The target is a STAS/SEC14 domain-containing protein from Hymenobacteraceae.

Target sequence: MQVGISKHIKISYRKDMQTVIIRWQQPVSFTEFKLNCLAILGMAKENEAASWLLDCRSKGEVTQQESQWLVEEFYPKALQMVAAQLCVAWLLNPRQMQRLQEGETFTALTEPHPNVHRKAFMTEQEAVDWLEHSIEEYACRPKTN

Starting antibody Fv, numbered sequentially along each chain: VH: QVQLQESGPGLVKPSETLSLTCTVSGFSDKQYFDHWVRQAPGKGLEWLGVIDSDGRPIYNTPFTSRLTISVDTSKNQFSLKLSSVTAADTAVYYCARYGFGNRQHWGQGTLVTVSS VL: EIVLTQSPDFQSVTPKEKVTITCRASQSVSNRLHWYQQKPDQSPKLLIKHASTLLSGIPSRFSGSGSGTDFTLTINSLEAEDAATYYCQQNNSQPFTFGQGTKLEIK

This is the structural model for those sequences.
């Protein structure tokens, strides 16, 4: 298991799951958020991982600015660098999930995308089960040579 | 006991739309993937596409302009529409639902003949 | 699109003999190669997933091997009920594809 950290995140790779995991430990600035997400790309490319778990339970809100940047800049870059199909599980606390269900804008999670398959969960076991199934069904695998 | 049943017209005229429904009973997983596969008489299996339980489809490349797959979770059904059919679309059409752990449930198949 | 080529297309086999069917992929599919059995007038049945993992309830005489581009399905002691058409299938890359099939008949 590989770990890249700052005091605000833990990032690791689970080889048994072919999954990069990032866990925010506290809220971060928009600039820090972007650097954290770009670190995911580095680890995902190094480990050929198209399956990602984003543990946002301690991050606070995913802001509209962060969500818009994910859709407009980050996902296209990830598809270019890592894989033609990406599977992304969002791990949310109950408050975050309630806001999502009440229709708050979270385009990084809610907007349709043909190549970035995303779903939100409140338990890690459900997120892991979904990633395992989705890797098979969406072919969330690194780009072939 | 999980059961899948294909239904729809067995005869379709050229240039019209082939329409099939798969009805699922006895299935309990919250997450699943619904596939359509066909087999021309005497030929091999051909994957047409898949739709997940959230309604997100993926189609085999030759069919992207003609094929629509949809799911109706309230009726526990999913469907296929293939437009502008020709004799080459004559086949047995299978529906299948894949649950967790690669568990697969297949319908018994229905023959659709495209003929004048 | 990844083309899967099976060999042989057809084989007539005496009961109790060992049968080997091959599947070659036009590019690497890692271990994402699966084997199906289809008996006449029946839907396909998954036998082996991920090249070598035998599904629950499938007789131990069936085995699979290979990775990358070359894969093999083996039936170690053929039984009459094994008369069927066998297909390999890949889900490494979209679109998912099947091999052309190998028909086994019993002498």
């Amino acid at each position: 298991m590989q770990v890249g950290i700052s005091k605000h995140i833990k990032i690791s790779y689970r080889k048994d799951m072919q999954t990069v995991i990032i866990r925010w430990q506290q809220p971060v600035s928009f600039t820090e958020f972007k650097l954290n997400c770009l670190a995911i790309l580095g680890m995902a490319k190094e480990n050929e991982a198209a399956s990602w778990l984003l543990d946002c339970r301690s991050k606070g809100e995913v802001t509209q600015q962060e969500s818009q940047w994910l859709v407009e800049e980050f996902y296209p870059k990830a598809l270019q660098m890592v894989a033609a199909q990406l599977c992304v599980a969002w791990l949310l606390n109950p408050r975050q999930m309630q806001r999502l269900q009440e229709g708050e804008t979270f385009t990084a999670l809610t907007e349709p995308h043909p190549n970035v398959h995303r779903k939100a969960f409140m338990t890690e076991q459900e997120a892991v089960d979904w990633l395992e199934h989705s890797i098979e069904e969406y072919a969330c695998r690194p780009k072939t040579n | 006991q999980v059961q899948l049943q294909e239904s729809g017209p067995g005869l379709v005229k050229p240039s019209e739309t082939l329409s099939l429904t798969c009805t699922v009973s006895g299935f309990s997983d919250k997450q699943y993937f619904d596939h359509w596969v066909r087999q021309a008489p005497g030929k091999g299996l051909e994957w047409l596409g898949v739709i997940d339980s959230d309604g997100r489809p993926i189609y085999n490349t030759p069919f992207t302009s003609r094929l629509t797959i949809s799911v109706d979770t309230s009726k526990n059904q999913f469907s296929l529409k293939l437009s502008s059919v020709t004799a080459a679309d004559t086949a047995v059409y299978y529906c299948a639902r894949y649950g967790f752990g690669n568990r697969q449930h297949w319908g018994q198949g229905t023959l659709v003949t495209v003929s004048s | 699109e990844i083309v899967l080529t099976q060999s042989p297309d057809f084989q007539s086999v005496t009961p109790k003999e060992k049968v080997t069917i091959t599947c070659r992929a036009s590019q690497s599919v890692s271990n994402r190669l699966h084997w199906y059995q289809q008996k006449p007038d029946q839907s396909p049945k998954l036998l082996i997933k991920h090249a070598s993992t035998l599904l629950s309830g499938i007789p131990s005489r069936f085995s699979g091997s290979g990775s990358g581009t070359d894969f093999t399905l083996t039936i170690n002691s053929l039984e009459a009920e094994d008369a069927a058409t066998y297909y390999c299938q890949q889900n490494n890359s979209q679109p998912f594809t099947f091999g052309q099939g190998t028909k086994l008949e019993i002498k």

All structures and binding outcomes here are computed predictions, with no affinity measurements behind them.

Step 1 makes two replacements in VH, H35R and D54S. VH His35 hydrogen-bonds to target Glu137, and VH Asp54 forms a salt bridge with target Lys119. The variant ranks lower than the starting design, and its position on the target is uncertain. Serine gives up the charge that complements the lysine, and arginine may be too long for the histidine's place, but either could be responsible.

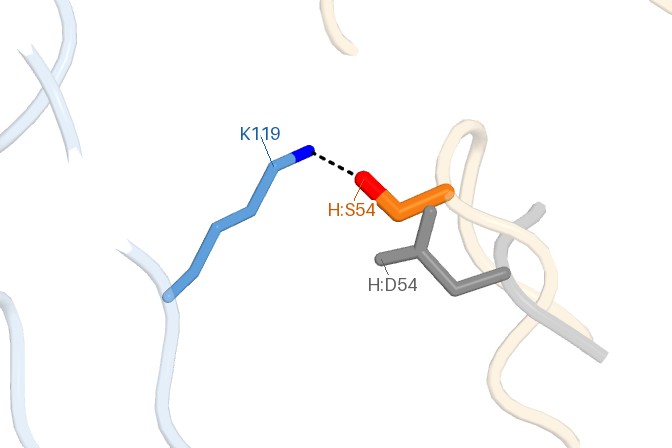
VH D54S beside target Lys119, with the old side chain in gray, the new one in orange and the target in blue. Dashes in these pictures mark polar contacts in a single prediction; the text goes by what most predictions agree on, which may be fewer bonds.

Step 2 pairs VH S53K with VL Q94P. VH Ser53 has no steady partner on the target, whereas VL Gln94 hydrogen-bonds to the backbone of target Tyr138. Predicted binding is greatly reduced, and no reliable complex emerges. Proline cannot reproduce the glutamine's bond and may distort CDR-L3, although the added lysine could also contribute.

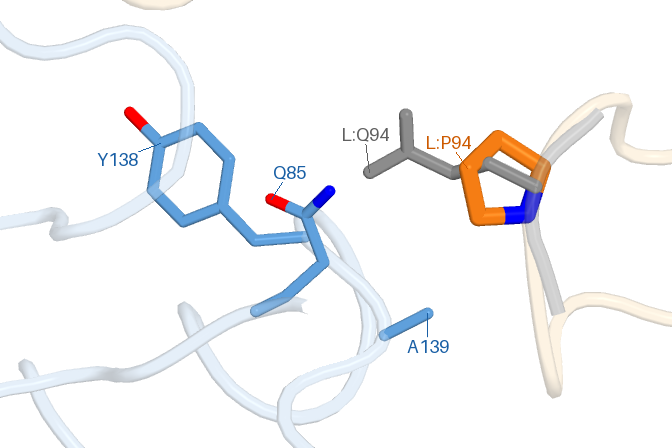
VL Q94P, overlaid on the earlier design's pose, with target Gln85, Tyr138 and Ala139.

Step 3 tries VL N91Q alone. In CDR-L3, Asn91 hydrogen-bonds to both the side chain and the backbone of target Glu136. The variant is predicted to bind more weakly. Its contacts cannot be assigned, but since glutamine keeps the amide and adds only a methylene, these bonds probably depend on exact reach.

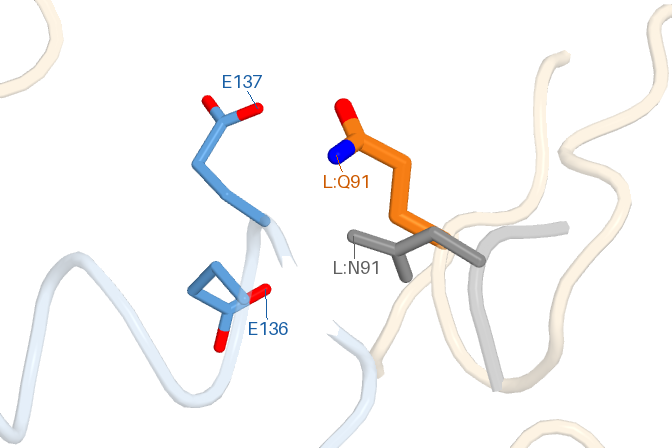
VL N91Q near target Glu136 and Glu137.

Step 4 combines VH F100R with VL Q94P. VH Phe100, in CDR-H3, rests against target Asp129, while VL Gln94 bonds to the backbone of target Tyr138. The pair ranks far lower and has no well-defined binding mode. Suspicion falls on the proline it shares with step 2, leaving the arginine's own effect unknown.

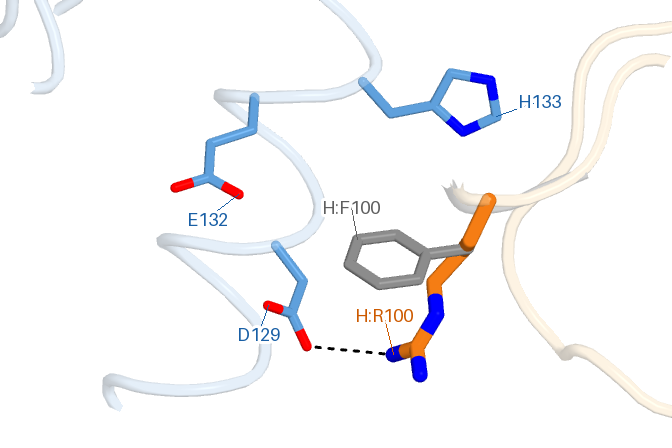
VH F100R with target Asp129, Glu132 and His133.

Step 5, VL N91V, puts a branched hydrocarbon in place of the asparagine that bonds to target Glu136. This is predicted to diminish binding. The new arrangement is unclear, but a valine side chain cannot hydrogen-bond, so the target carboxylate presumably loses a partner.

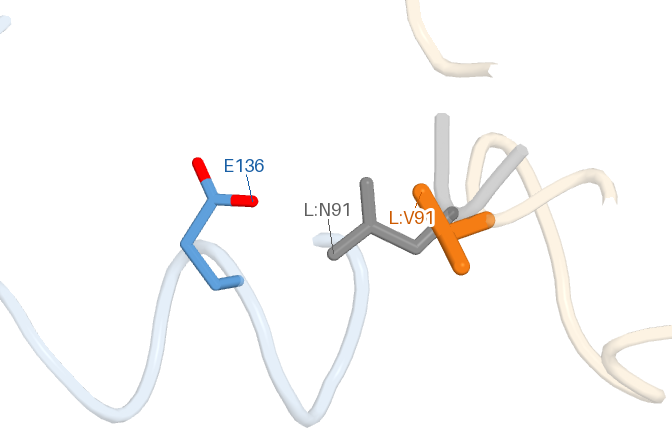
VL N91V beside target Glu136.

Step 6 joins VH Y32F to VL N91P. VH Tyr32 only grazes target His133, while VL Asn91 bonds to target Glu136. The design ranks much lower and cannot be placed with confidence. Lost hydrogen bonds and a constrained loop would fit the other results at VL position 91, though the missing tyrosine hydroxyl is not tested separately.

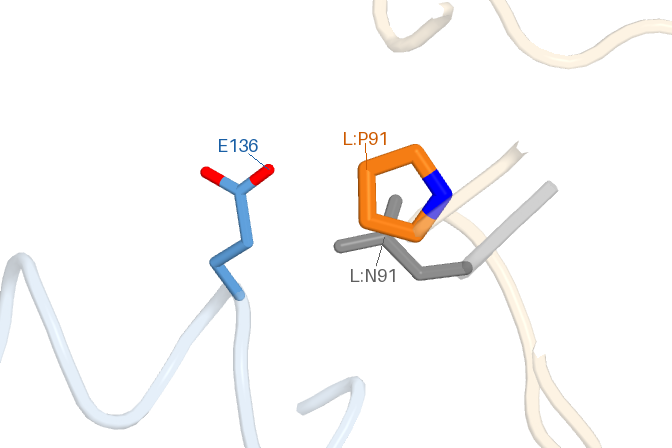
VL N91P and target Glu136.

Step 7 introduces VH D52L in CDR-H2, where Asp52 hydrogen-bonds to target Tyr138. Predicted binding is sharply reduced, with no dependable picture of the complex. Leucine resembles aspartate in shape but cannot accept a hydrogen bond through its side chain, which suggests that polarity matters here.

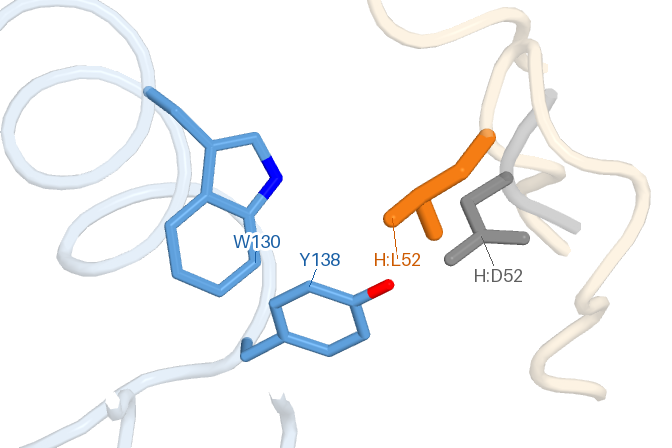
VH D52L near target Trp130 and Tyr138.

Step 8, VL F96Y, adds a hydroxyl to a ring that lies against target Glu137 and Ala139. The variant is predicted to bind far more weakly. Its geometry is too uncertain to show why, but the hydroxyl may crowd a snug site or be buried without a partner.

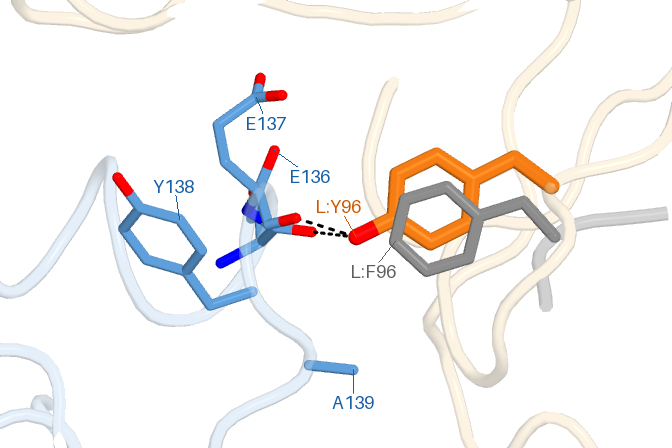
VL F96Y among target Glu136, Glu137, Tyr138 and Ala139.

Step 9 makes the replacement VH R56Y. Arg56, in CDR-H2, hydrogen-bonds to the backbone of target Arg118. The result ranks far lower, and its contacts are unresolved. A rigid aromatic ring probably cannot deliver a donor to the spot that the long, flexible arginine reaches.

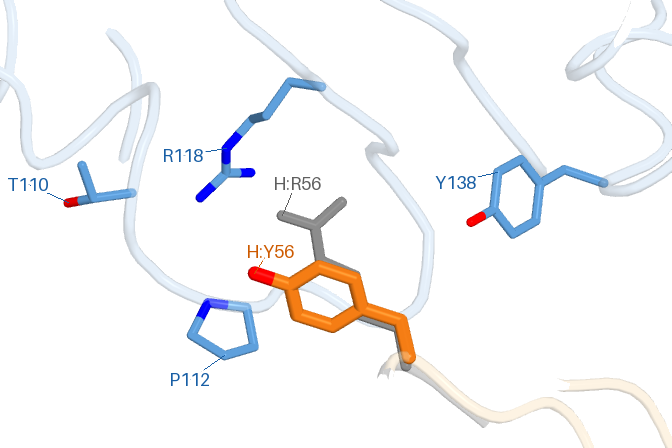
VH R56Y with target Thr110, Pro112, Arg118 and Tyr138.

Step 10 combines F33Y and H35R in VH. The binder's Phe33 nestles against target His133, Glu137 and Tyr138, and its His35 bonds to that same glutamate. Predicted binding is strongly reduced, and the Fv finds no convincing position. The drop exceeds that of step 1, which also carries H35R, so enlarging both neighbors may overcrowd this patch.

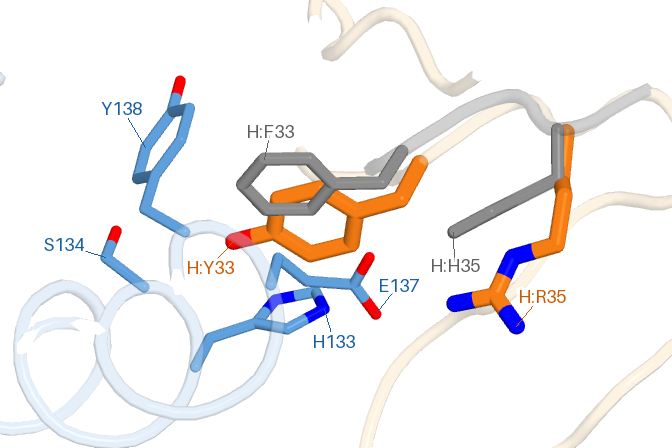
VH F33Y and H35R, overlaid on the earlier design's pose, with target His133, Ser134, Glu137 and Tyr138.

Step 11 tests VL S93V, at a CDR-L3 serine that just brushes target Ala139. The variant ranks lower and yields no trustworthy pose. So slight an original contact does not explain the loss, though branching close to the backbone may suit the loop poorly.

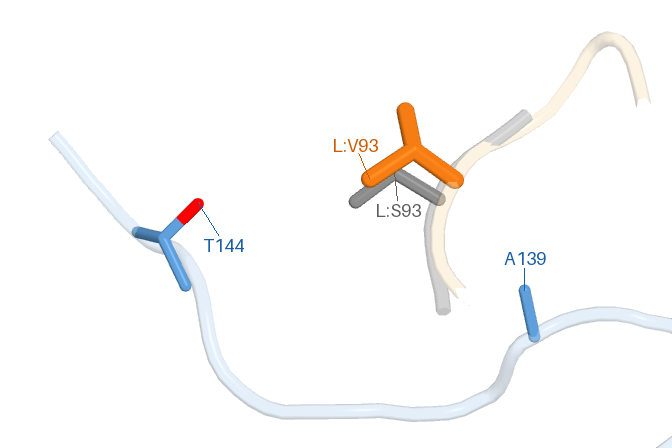
VL S93V near target Ala139 and Thr144.

Step 12, VL Q94N, shortens the glutamine that bonds to the backbone of target Tyr138. This is predicted to diminish binding greatly. Although the new contacts are unknown, the shorter amide plausibly falls short of its partner. Loss of that bond would also fit both variants carrying Q94P.

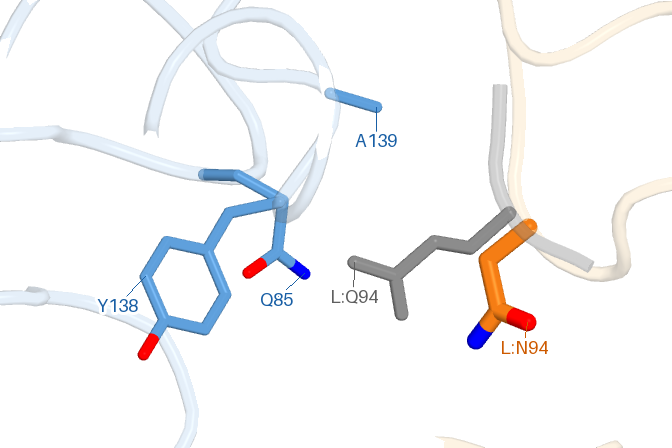
VL Q94N, overlaid on the earlier design's pose, with target Gln85, Tyr138 and Ala139.

Step 13, still working from the starting design, pairs VH N102L with VL S93R. VH Asn102 makes only glancing contact with target Glu136, as VL Ser93 does with target Ala139. Predicted binding is improved, and both replacements are carried forward in the best design so far.

VH Leu102 now lies against target Glu136, and VL Arg93 hydrogen-bonds to the backbone of target Pro142. Elsewhere, VH Phe100 gains contact with target Glu132, while VL Arg32 loses a hydrogen bond to target Gln18. Leucine can cover a glutamate's hydrocarbon stem, and arginine can reach a carbonyl too distant for serine. Either or both may account for the gain.

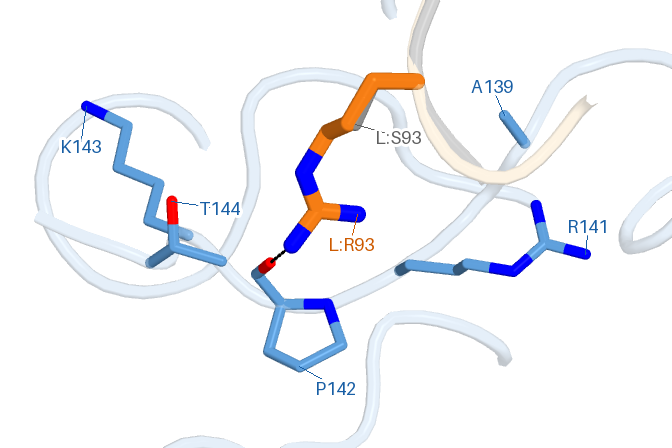
VL S93R with target Ala139, Arg141, Pro142, Lys143 and Thr144.

Step 14 adds VL N92Q, at an asparagine that hydrogen-bonds to target Arg141. Predicted binding is essentially unchanged from the best design so far, and the replacement is not kept. Glutamine preserves the bond and also leans against the arginine. That flexible partner may accommodate extra length more readily than the partners of VL Asn91 do.

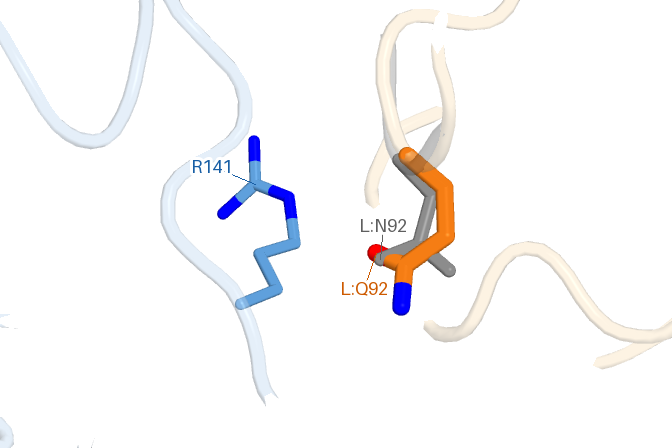
VL N92Q beside target Arg141.

Step 15, VH R56S, trims the side chain that bonds to the backbone of target Arg118. The variant ranks far lower than the best design so far, with no settled orientation on the target. Serine is probably too short to span the gap. Together with the tyrosine result, this points to a need for arginine's reach and donor groups.

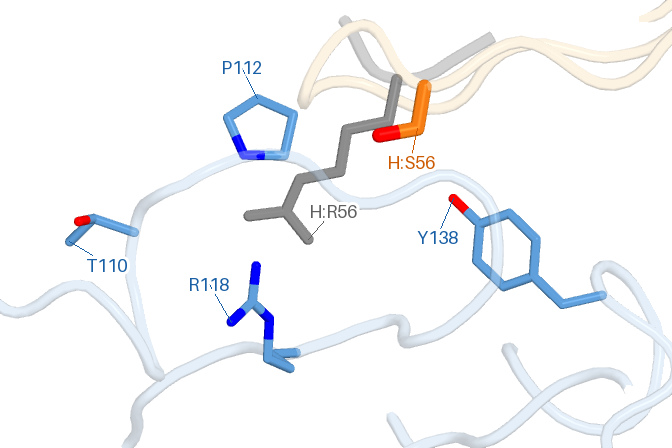
VH R56S with target Thr110, Pro112, Arg118 and Tyr138.

Step 16 tries VH F100K. In the best design so far, VH Phe100 sits against target Asp129, Glu132 and His133. The replacement is predicted to boost binding and is carried forward.

VH Lys100 stays in contact with target Glu132 and His133 and adds salt bridges to Asp129 and Glu132. These acids lie about one helical turn apart, so a single ammonium group can serve both. Lysine likely gains by supplying a complementary charge while its methylene chain retains some of the ring's packing.

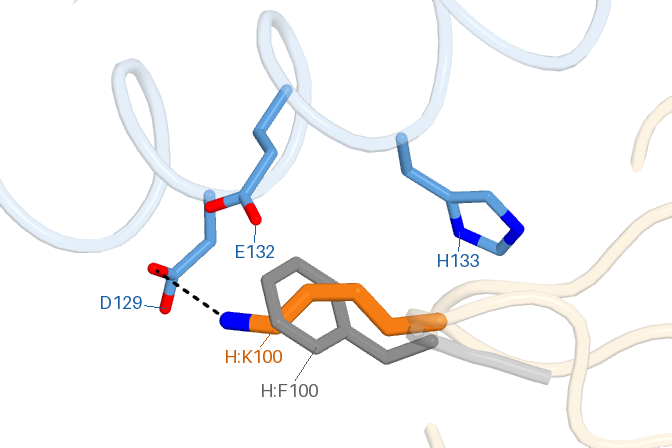
VH F100K with target Asp129, Glu132 and His133.

Step 17 combines R56M and Y98D in VH. VH Arg56 bonds to the backbone of target Arg118 while lying near its positive charge, and VH Tyr98 rests on target Glu137. The variant is predicted to bind much more weakly than the best design so far, and its interface cannot be defined. Methionine removes the like charge but also the donor, while aspartate may repel the target glutamate. The two effects cannot be separated.

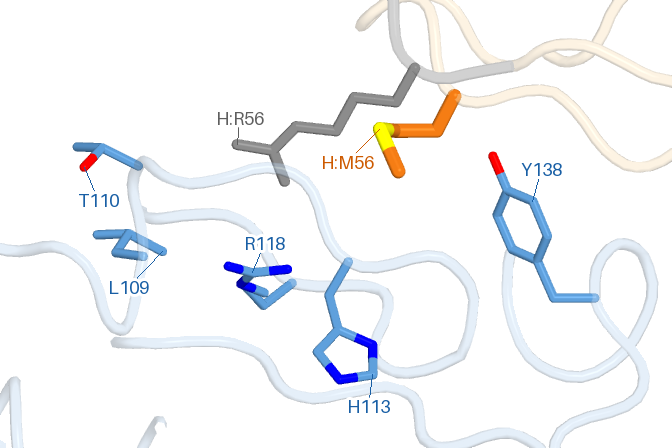
VH R56M with target Leu109, Thr110, His113, Arg118 and Tyr138.

The best design overall comes from step 16 and carries VH F100K, VH N102L and VL S93R. It ranks far higher than the start, and its interface is predicted with moderate confidence.

Its sequence: VH: QVQLQESGPGLVKPSETLSLTCTVSGFSDKQYFDHWVRQAPGKGLEWLGVIDSDGRPIYNTPFTSRLTISVDTSKNQFSLKLSSVTAADTAVYYCARYGKGLRQHWGQGTLVTVSS VL: EIVLTQSPDFQSVTPKEKVTITCRASQSVSNRLHWYQQKPDQSPKLLIKHASTLLSGIPSRFSGSGSGTDFTLTINSLEAEDAATYYCQQNNRQPFTFGQGTKLEIK

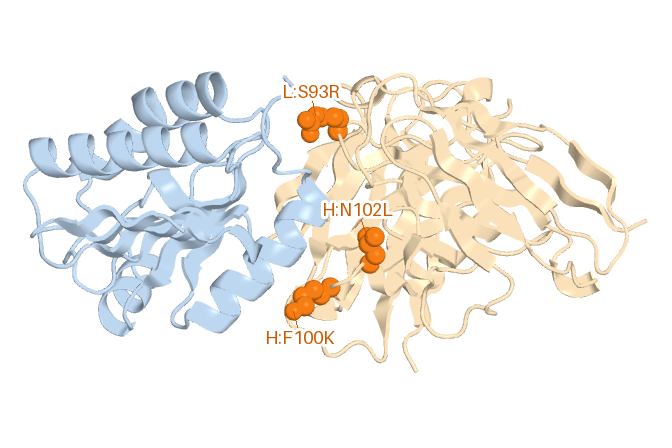
The whole complex, with the target in pale blue, the binder in pale orange, and VH Lys100, VH Leu102 and VL Arg93 as orange spheres.

The predictions favor a binder that complements the target's acidic helix. A flexible positive lysine at VH position 100 suits target Asp129 and Glu132. Target Glu136 takes polar partners in VL Arg32, His50 and Asn91, with VH Leu102 alongside. Target Glu137 bonds to VH His35 amid the aromatic rings of VH Phe33, VH Tyr98 and VL Phe96.

Around this core, the predictions favor polar side chains of matching length. VH Asp52 and Asp54 meet target Tyr138 and Lys119, while VH Arg56, VL Gln94 and VL Arg93 reach the target backbone. The benefit of VL Arg93 is seen only together with VH Leu102, and VL position 92 accepts either amide.

The replacements to avoid are those that remove the polar groups of VH Asp52 or VL Asn91, exchange VH Arg56, or put valine at VL position 93. Even lengthening VL Asn91, shortening VL Gln94 or adding a hydroxyl to VL Phe96 is predicted to weaken binding, so similar chemistry appears insufficient without a matching fit.